User: The target is an odorant-binding protein from aphids (Aphididae), possibly a single domain of it, and the starting design is an 83-residue minibinder.

Target: MALLIRPKTDGNDAIEEMKNTLYNICSTKYRITEVSKLKNNVKKSIISDDPTFKCFLKCCFDEMSLIDEDGIIDGDSMIQMTSDDDKLIAEQVIPNCIKTVKQDSCEAAFDFVSCVIKLNPSTAALLPL

Starting design: MSKEEFYLRALREFIEAARELRRLAREGRGREAEKMYDRARRLLITVLWMMPNFPELTREAEPELEEAREIVEEFYERLARER

Predicted complex (target, then binder):
């Protein structure tokens, strides 16, 4: 019973569960084996330009329906999903990193994350990574 | 739309998708069940991301939310066994 029924959810457990789910799905899809290292690097705002990592980023956004096949990112939904505490920062940063030109979606995800981190290194936590 | 209304809609849609998944699976409609599973899983990720912002709304929905999560988890485990 307890193994099939999750503990009562709260804010901290929910965010960690969300991240674990995304990382499991997307690391399996792109055959990434060092998941703990990947999580730690993203937490420190260390992003790799390796093509496989770029597609991992795209997968995370895609699982939340935040990027389409043309590489267009849904910044409005992303802002809607942020906490009230981070809304002003998200509204300042996210729109400045949105592009309207079609491009490869893995490259688009990488460029967006790189832009967010560059504008405000403390805002990587606003992303579903 | 307010963030509260956005969350409540995502939560309602997740619960509805999970219930539909269970119905499709019980009717033996495997391909449709897998599509509904994908929809429910994506909605759950959004719900989990926003959940810390709305603890009271989450608590009010707790029985239905926990039921829906159990449905999705059971289906995932079934898919994993079939691989």
């Amino acid at each position: 019973m307890a193994l099939l029924i999750r503990p009562k959810t709260d804010g901290n457990d929910a965010i960690e569960e969300m991240k674990n789910t995304l990382y499991n799905i997307c690391s399996t899809k792109y055959r990434i084996t060092e998941v703990s290292k990947l999580k730690n690097n993203v937490k420190k705002s260390i992003i790799s330009d390796d093509p496989t990592f770029k597609c991992f980023l795209k997968c995370c956004f895609d699982e939340m329906s935040l990027i389409d096949e043309d590489g267009i990112i849904d910044g409005d939904s992303m802002i809607q999903m942020t906490s009230d505490d981070d809304k002003l920062i998200a509204e300042q940063v996210i729109p400045n990193c949105i592009k309207t030109v079609k491009q490869d979606s893995c490259e688009a995800a990488f460029d967006f994350v790189s832009c967010v981190i560059k504008l405000n290194p403390s805002t990587a936590a606003l992303l579903p990574l | 739309m307010s963030k509260e209304e956005f969350y409540l809609r995502a939560l309602r849609e997740f619960i509805e998708a999970a219930r539909e998944l269970r119905r499709l699976a019980r009717e033996g409609r495997g391909r449709e069940a897998e599509k509904m599973y994908d929809r429910a899983r994506r909605l759950l990720i959004t719900v989990l991301w926003m959940m810390p912002n709305f603890p009271e709304l989450t608590r009010e929905a707790e029985p239905e939310l926990e039921e829906a999560r159990e449905i999705v988890e059971e289906f995932y485990e079934r898919l994993a066994r079939e691989r």

How does the binder sit on the target?

Reply: The structures and binding changes discussed here are computational predictions, not experimental observations. The binder's second helix lays Ile45, Leu48 and Trp49 against a largely hydrophobic patch that includes the target's Ala14, Ile15, Met18, Met64 and Met81. On the same helix, Arg41 and Arg42 form salt bridges with the target's Glu63, and Arg42 also pairs with its Asp62. The first helix lies near the target's Gln80, while the third faces its Arg6 and Glu17.

User: The first trial is L48W. The binder's Leu48 rests against the target's Ala14, Glu17 and Met18. What happens?

Reply: The substitution is predicted to weaken binding. Tryptophan keeps the target's Glu17 and Met18 but trades Ala14 for Thr21, and the binder's Arg42 loses its salt bridge to the target's Glu63. The large ring probably disturbs how the helix sits, so Leu48 stays.

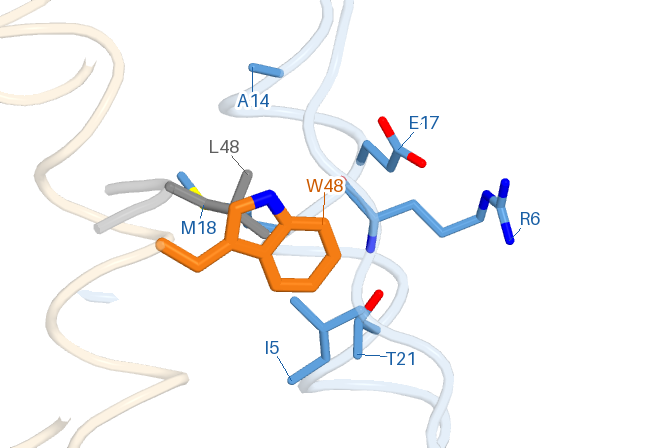
L48W near the target's Ala14, Glu17, Met18 and Thr21, with the old side chain gray, the new one orange and target residues blue. Only one of the repeated predictions is pictured each time, with dashes for its possible hydrogen bonds; the discussion ignores those that don't recur across predictions.

User: What about E62W? The binder's Glu62, in the third helix, has no lasting contact with the target.

Reply: Predicted binding weakens. Tryptophan reaches the target's Pro7 and Lys8, but the binder's Leu48 leaves the target's Ala14, and Arg42 loses its salt bridge to the target's Glu63. The added contacts at the edge seem to come at the expense of central ones.

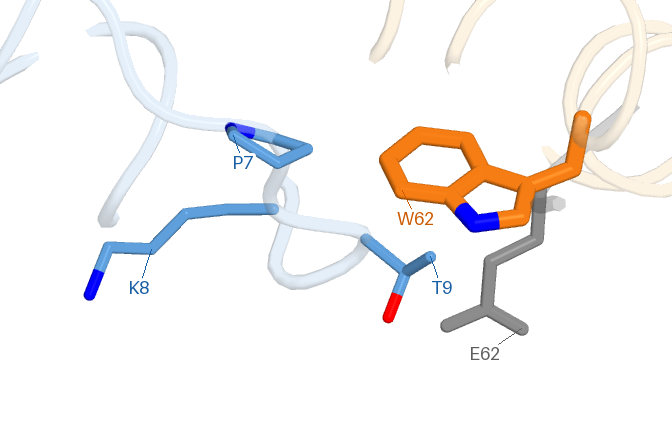
E62W beside the target's Pro7, Lys8 and Thr9.

User: The binder's Glu70, on the same helix, also lacks a steady partner. How does E70V fare?

Reply: It is predicted to weaken binding. Valine finds no partner either, yet the binder shifts and its Arg41 parts from the target's Ile25. Direct contacts at position 70 do not explain this, though valine's low helix propensity may contribute.

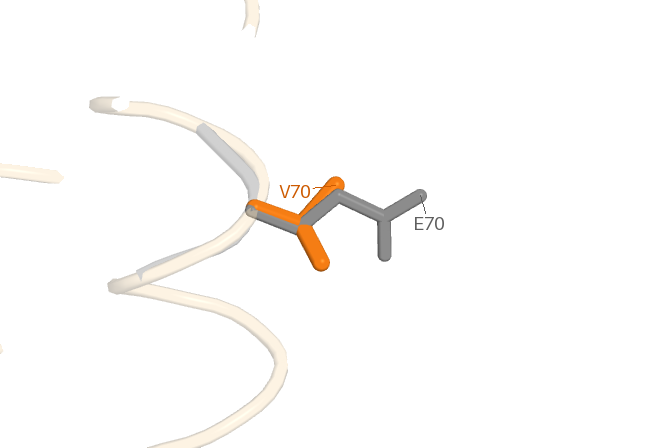
E70V with the old binder overlaid on the new pose and no target residue near enough to draw.

User: Next is K3R, in the first helix. The binder's Lys3 hydrogen-bonds to the target's Ile79 backbone and Thr82, and lies against its Lys87.

Reply: This substitution is predicted to strengthen binding. Arginine hydrogen-bonds to the backbone of the target's Gln80 and Thr82, touches Ser83 and Lys87, and forms a salt bridge with Asp84. Its broad guanidinium group can serve several acceptors at once, which probably suits this polar site. K3R is carried forward in the best design so far.

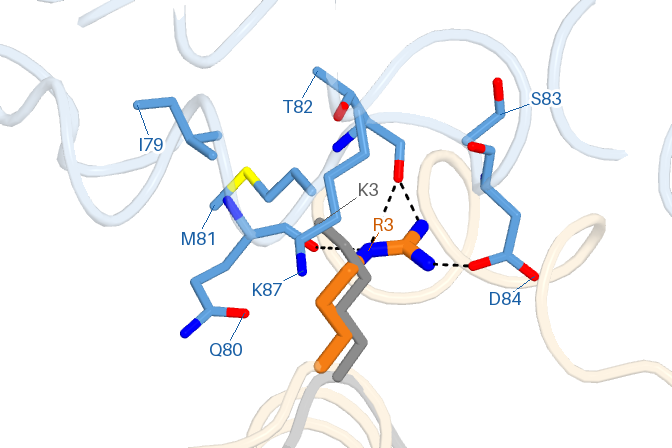
K3R among the target's Gln80, Thr82, Ser83, Asp84 and Lys87.

User: And R83Q? Arg83 ends the binder chain and makes no steady target contact.

Reply: Predicted binding is essentially unchanged. Glutamine is also free of the target, so the charge here appears to matter little. The substitution is not kept.

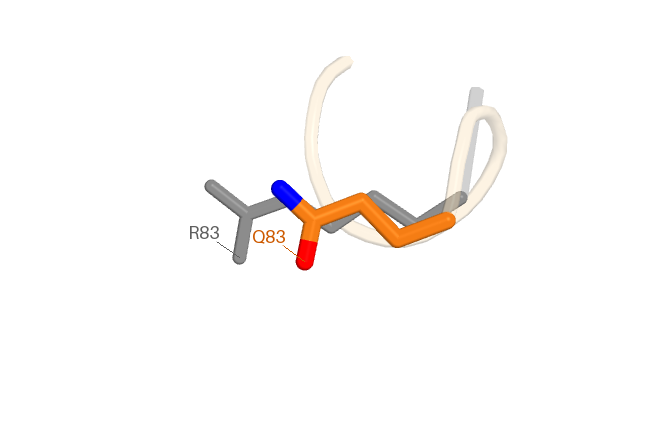
R83Q, with no target residue close enough to be shown.

User: The binder's Arg69, in the third helix, touches the target's Arg6 and forms a salt bridge with its Glu17. What does R69Y do?

Reply: It is predicted to weaken binding greatly. Tyrosine lies along the target's N-terminal segment, hydrogen-bonding to the backbone of Ala2, Leu3 and Leu4. The salt bridge is gone, and the binder's Leu48 also loses the target's Glu17. The new contacts apparently cannot replace the charge pair.

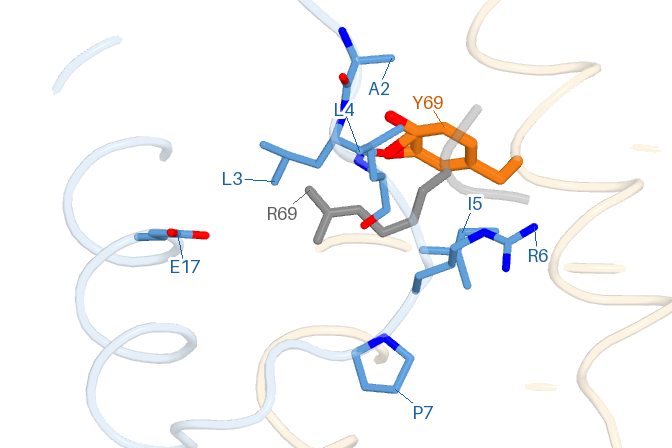
R69Y with the target's Ala2 through Pro7 and Glu17.

User: How about P52L? The binder's Pro52, late in the second helix, sits against the target's Gly11 and Ile15.

Reply: Weaker binding is predicted. Leucine meets the target's Ala14 and Met18 instead, while the binder's distant Arg3 loses its packing against the target's Gln80, Asp84 and Lys87. Compact proline may allow a close approach that leucine prevents.

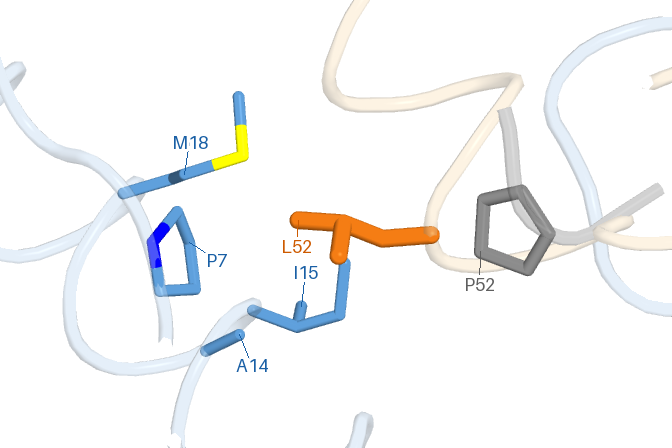
P52L near the target's Ala14, Ile15 and Met18, with the old binder overlaid on the new pose.

User: The binder's Trp49 contacts the target's Ile15, Met18, Met64, Met81, Leu127 and Pro128. What comes of W49I?

Reply: Binding is predicted to weaken sharply. No reliable placement of the binder emerges, so isoleucine's contacts cannot be described. It is hydrophobic, but probably too small to span the pocket that the indole ring fills.

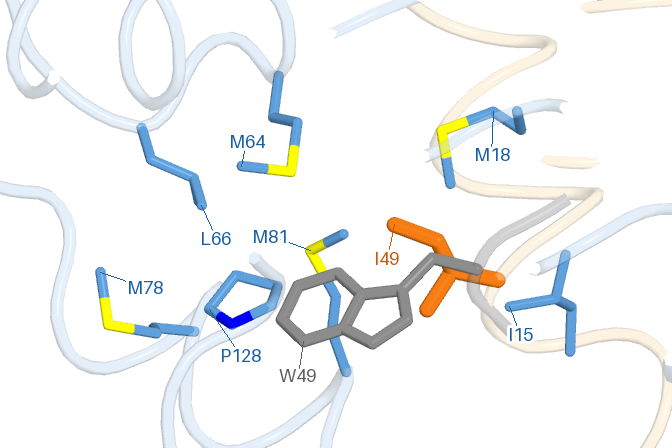
W49I with the target's Ile15, Met18, Met64, Met81 and Pro128.

User: Now E73S. The binder's Glu73, in the third helix, only grazes the target's Leu4 and Arg6 in the best design so far.

Reply: The prediction shows little change in binding. Serine touches the target's Ile5, and the binder's Glu66 and Glu70 lose salt bridges to the target's Arg6. Those peripheral pairs seem dispensable, but with no gain, Glu73 stays.

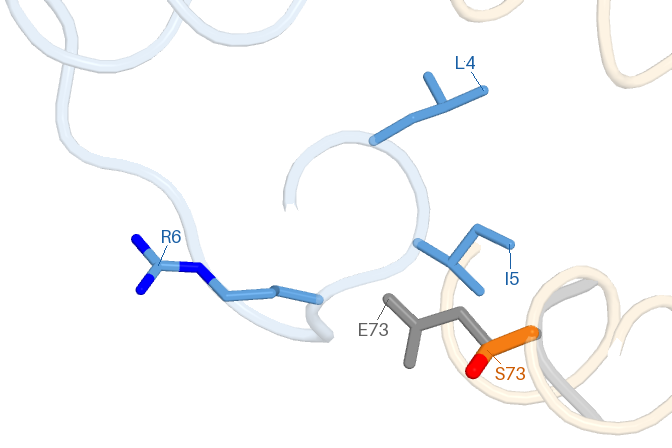
E73S beside the target's Leu4, Ile5 and Arg6.

User: The binder's Met51, in the second helix, lies against the target's Thr9 and Ala14. What about M51F?

Reply: A large weakening of binding is predicted. Phenylalanine keeps the target's Ala14 and exchanges Thr9 for Pro7, while the binder's Leu48 and Arg69 both lose their hold on the target's Glu17. A rigid ring may fit poorly where flexible methionine can adapt.

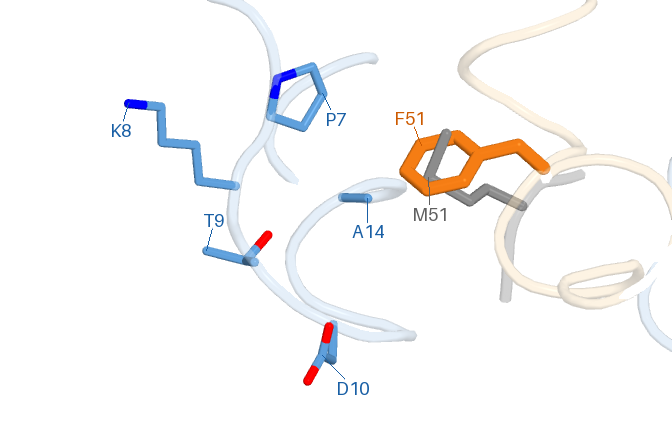
M51F near the target's Pro7, Thr9 and Ala14.

User: The binder's Met1 makes a backbone hydrogen bond to the target's Gln80. Does M1W alter anything?

Reply: Binding is predicted to stay about the same. Tryptophan makes the same bond and adds no contact, as might be expected when the interaction runs through the main chain. Met1 remains.

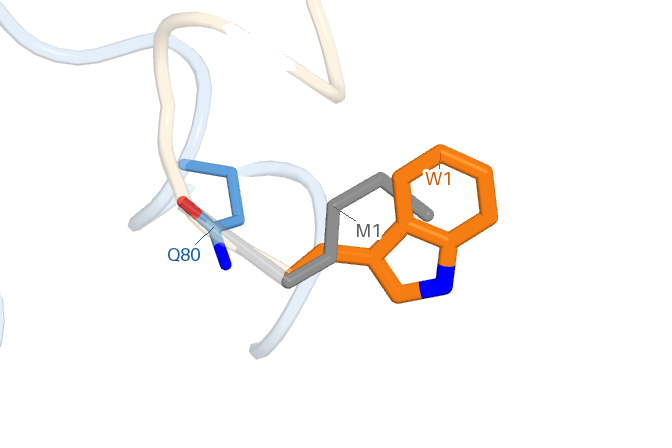
M1W next to the target's Gln80.

User: What happens with R69V, replacing the binder arginine that touches the target's Arg6 and pairs with its Glu17?

Reply: Valine is predicted to weaken binding greatly. It touches only the target's Leu4. As with tyrosine, the salt bridge disappears and the binder's Trp49 loses the target's Leu127. Two very different uncharged residues giving this result suggests that the charge pair helps seat the binder.

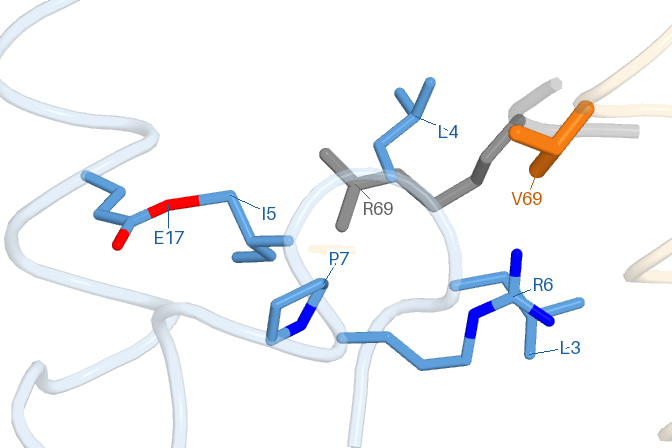
R69V with the target's Leu4, Arg6 and Glu17.

User: And M51H, at the binder methionine that meets the target's Thr9 and Ala14?

Reply: Predicted binding becomes much weaker. Histidine merely brushes the target's Arg6 and Ala14, and the binder's neighboring Pro52 loses the target's Ile15. Both a polar and a nonpolar ring fare poorly here, which points to shape as a likely cause.

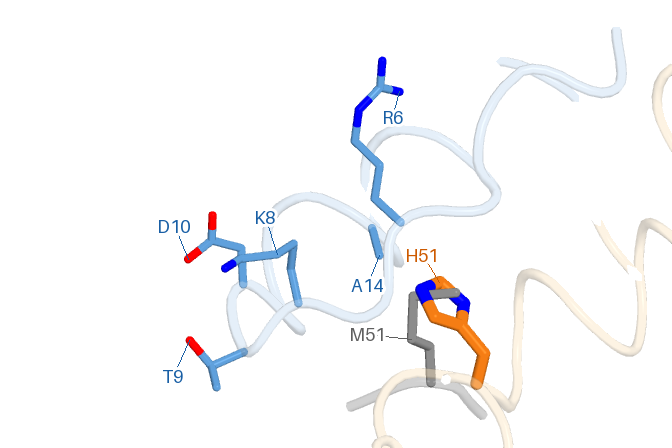
M51H near the target's Arg6, Thr9 and Ala14.

User: L48I swaps in an isomer of the binder leucine that touches the target's Ala14, Glu17 and Met18. What is the result?

Reply: It is predicted to weaken binding by a large margin. Isoleucine keeps the target's Ala14 and Met18 and picks up Ile5, but loses Glu17. Farther off, the binder's Phe6 leaves the target's Met81. Branching next to the backbone probably changes the fit. Taken with tryptophan, this suggests the site needs leucine's shape as well as its hydrophobicity.

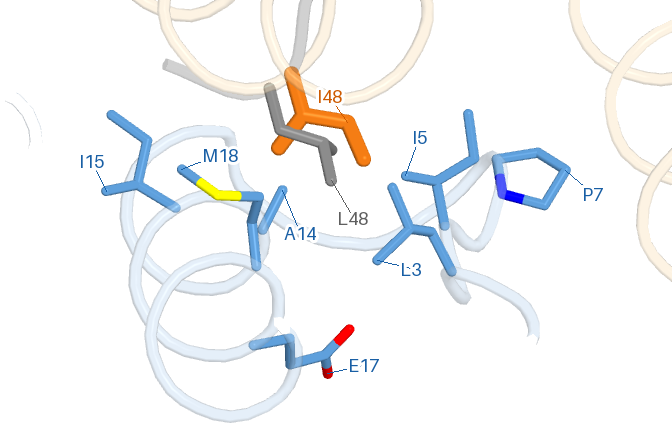
L48I among the target's Ile5, Ala14, Glu17 and Met18.

User: R69N puts a small polar residue in place of the binder arginine that contacts the target's Arg6 and Glu17. How does it do?

Reply: The model predicts weaker binding. Asparagine settles against the target's Leu4 and Ile5, the pose moves, and the binder's Ile45 loses the target's Thr21 and Leu22. A short, neutral amide seems unable to stand in for the salt bridge.

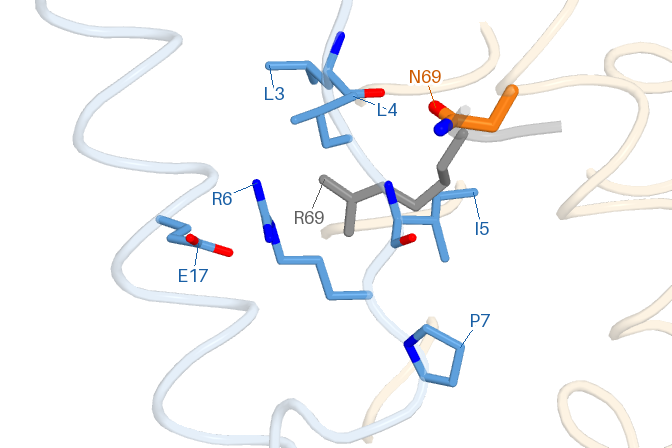
R69N with the target's Leu4, Ile5, Arg6 and Glu17.

User: What about W49V, at the binder tryptophan enclosed by the target's Ile15, Met18, Met64, Met81, Leu127 and Pro128?

Reply: Much weaker binding is predicted, and the binder's position is again too uncertain to assign contacts. Like isoleucine, valine probably leaves much of the pocket empty, suggesting that Trp49 anchors the interface.

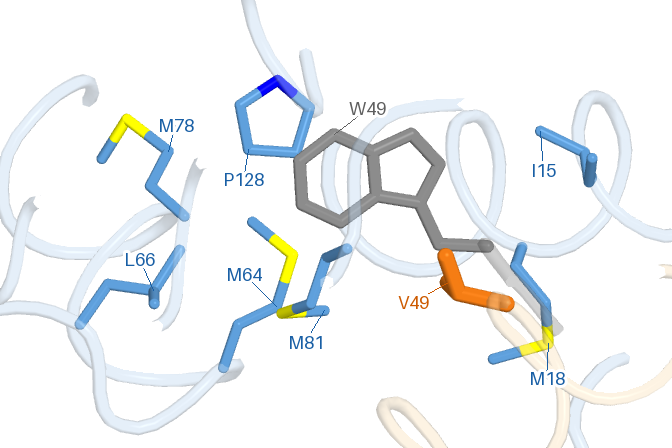
W49V with the target's Ile15, Met18, Met64, Met81 and Pro128.

User: Next is R69K. The binder's Arg69 still touches the target's Arg6 and pairs with its Glu17.

Reply: Lysine is predicted to weaken binding. Although positively charged, it lies against the target's Ile5 and makes no salt bridge with Glu17. Charge alone appears insufficient when the pair does not form, so Arg69 stays.

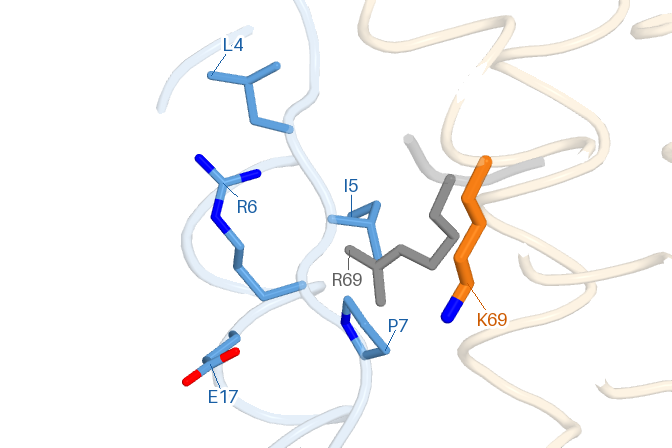
R69K near the target's Ile5, Arg6 and Glu17.

User: The binder's Ile45, in the second helix, touches the target's Met18, Thr21, Leu22 and Met64. What does I45L do?

Reply: It is predicted to strengthen binding greatly. Leucine keeps the target's Met18, Thr21 and Met64 and exchanges Leu22 for Glu63. That modest change does not fully explain so large a gain, though leucine may fit better and generally favors a helix more than isoleucine does. I45L joins K3R in the best design so far.

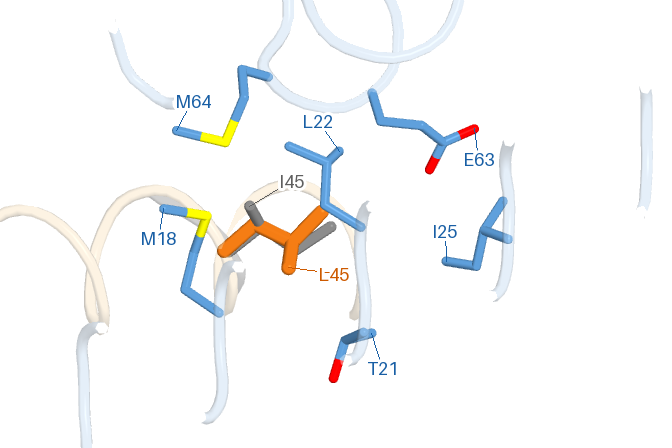
I45L among the target's Met18, Thr21, Leu22, Glu63 and Met64.

User: With Leu45 in place, the binder's Arg69 contacts only the target's Glu17, through the salt bridge. How does R69K fare on this design?

Reply: Here predicted binding hardly changes. Lysine now forms the salt bridge with the target's Glu17, although the binder's Leu45 loses the target's Met64. Every substitution at position 69 that loses the bridge weakens predicted binding, so the pairing probably matters more than which basic residue supplies it. With no gain, Arg69 is retained.

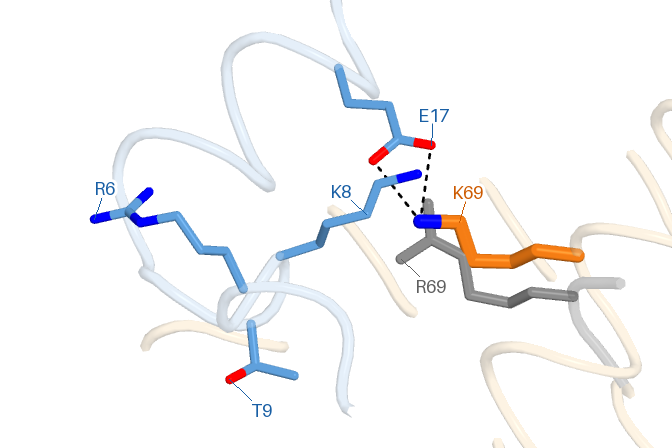
R69K on the Leu45 design, with the target's Arg6, Lys8, Thr9 and Glu17.

User: Which design is best overall?

Reply: The one carrying K3R and I45L, which is predicted to bind much more strongly than the start and has a confidently modelled interface.

Final design: MSREEFYLRALREFIEAARELRRLAREGRGREAEKMYDRARRLLLTVLWMMPNFPELTREAEPELEEAREIVEEFYERLARER

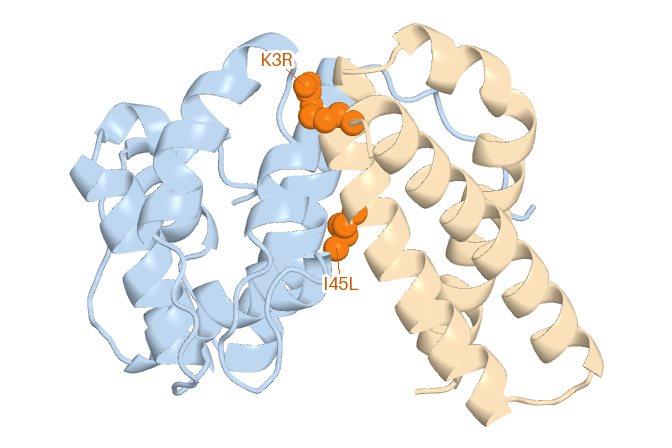
The whole final complex, with the target pale blue, the binder pale orange and the side chains changed from the start as orange spheres.

User: What does this target want from a binder?

Reply: The predictions favor a closely fitted hydrophobic face on the binder's second helix. Trp49 fills the pocket lined by the target's Ile15, Met18, Met64, Met81, Leu127 and Pro128. Leucine is preferred at binder positions 45 and 48, both beside the target's Met18, followed by flexible Met51 at the target's Ala14 and compact Pro52 at its Gly11 and Ile15.

Around that core, they favor positive side chains that reach the target's acidic residues: Arg3 for Asp84 and the nearby backbone, and a basic residue at 69 that pairs with Glu17, most consistently arginine. The binder's Arg41 and Arg42 also pair with the target's Asp62 and Glu63 region, though neither is tested by substitution.

The predictions disfavor small branched residues at binder position 49, isoleucine at 45 or 48, tryptophan at 48, aromatic rings at 51, leucine at 52 and uncharged residues at 69. Tryptophan at 62 and valine at 70 are also unfavorable, while the substitutions tried at 1, 73 and 83 make little difference. Extra contacts with the target's N-terminal segment bring no predicted gain in these trials, so the fit of the core and its surrounding salt bridges comes first.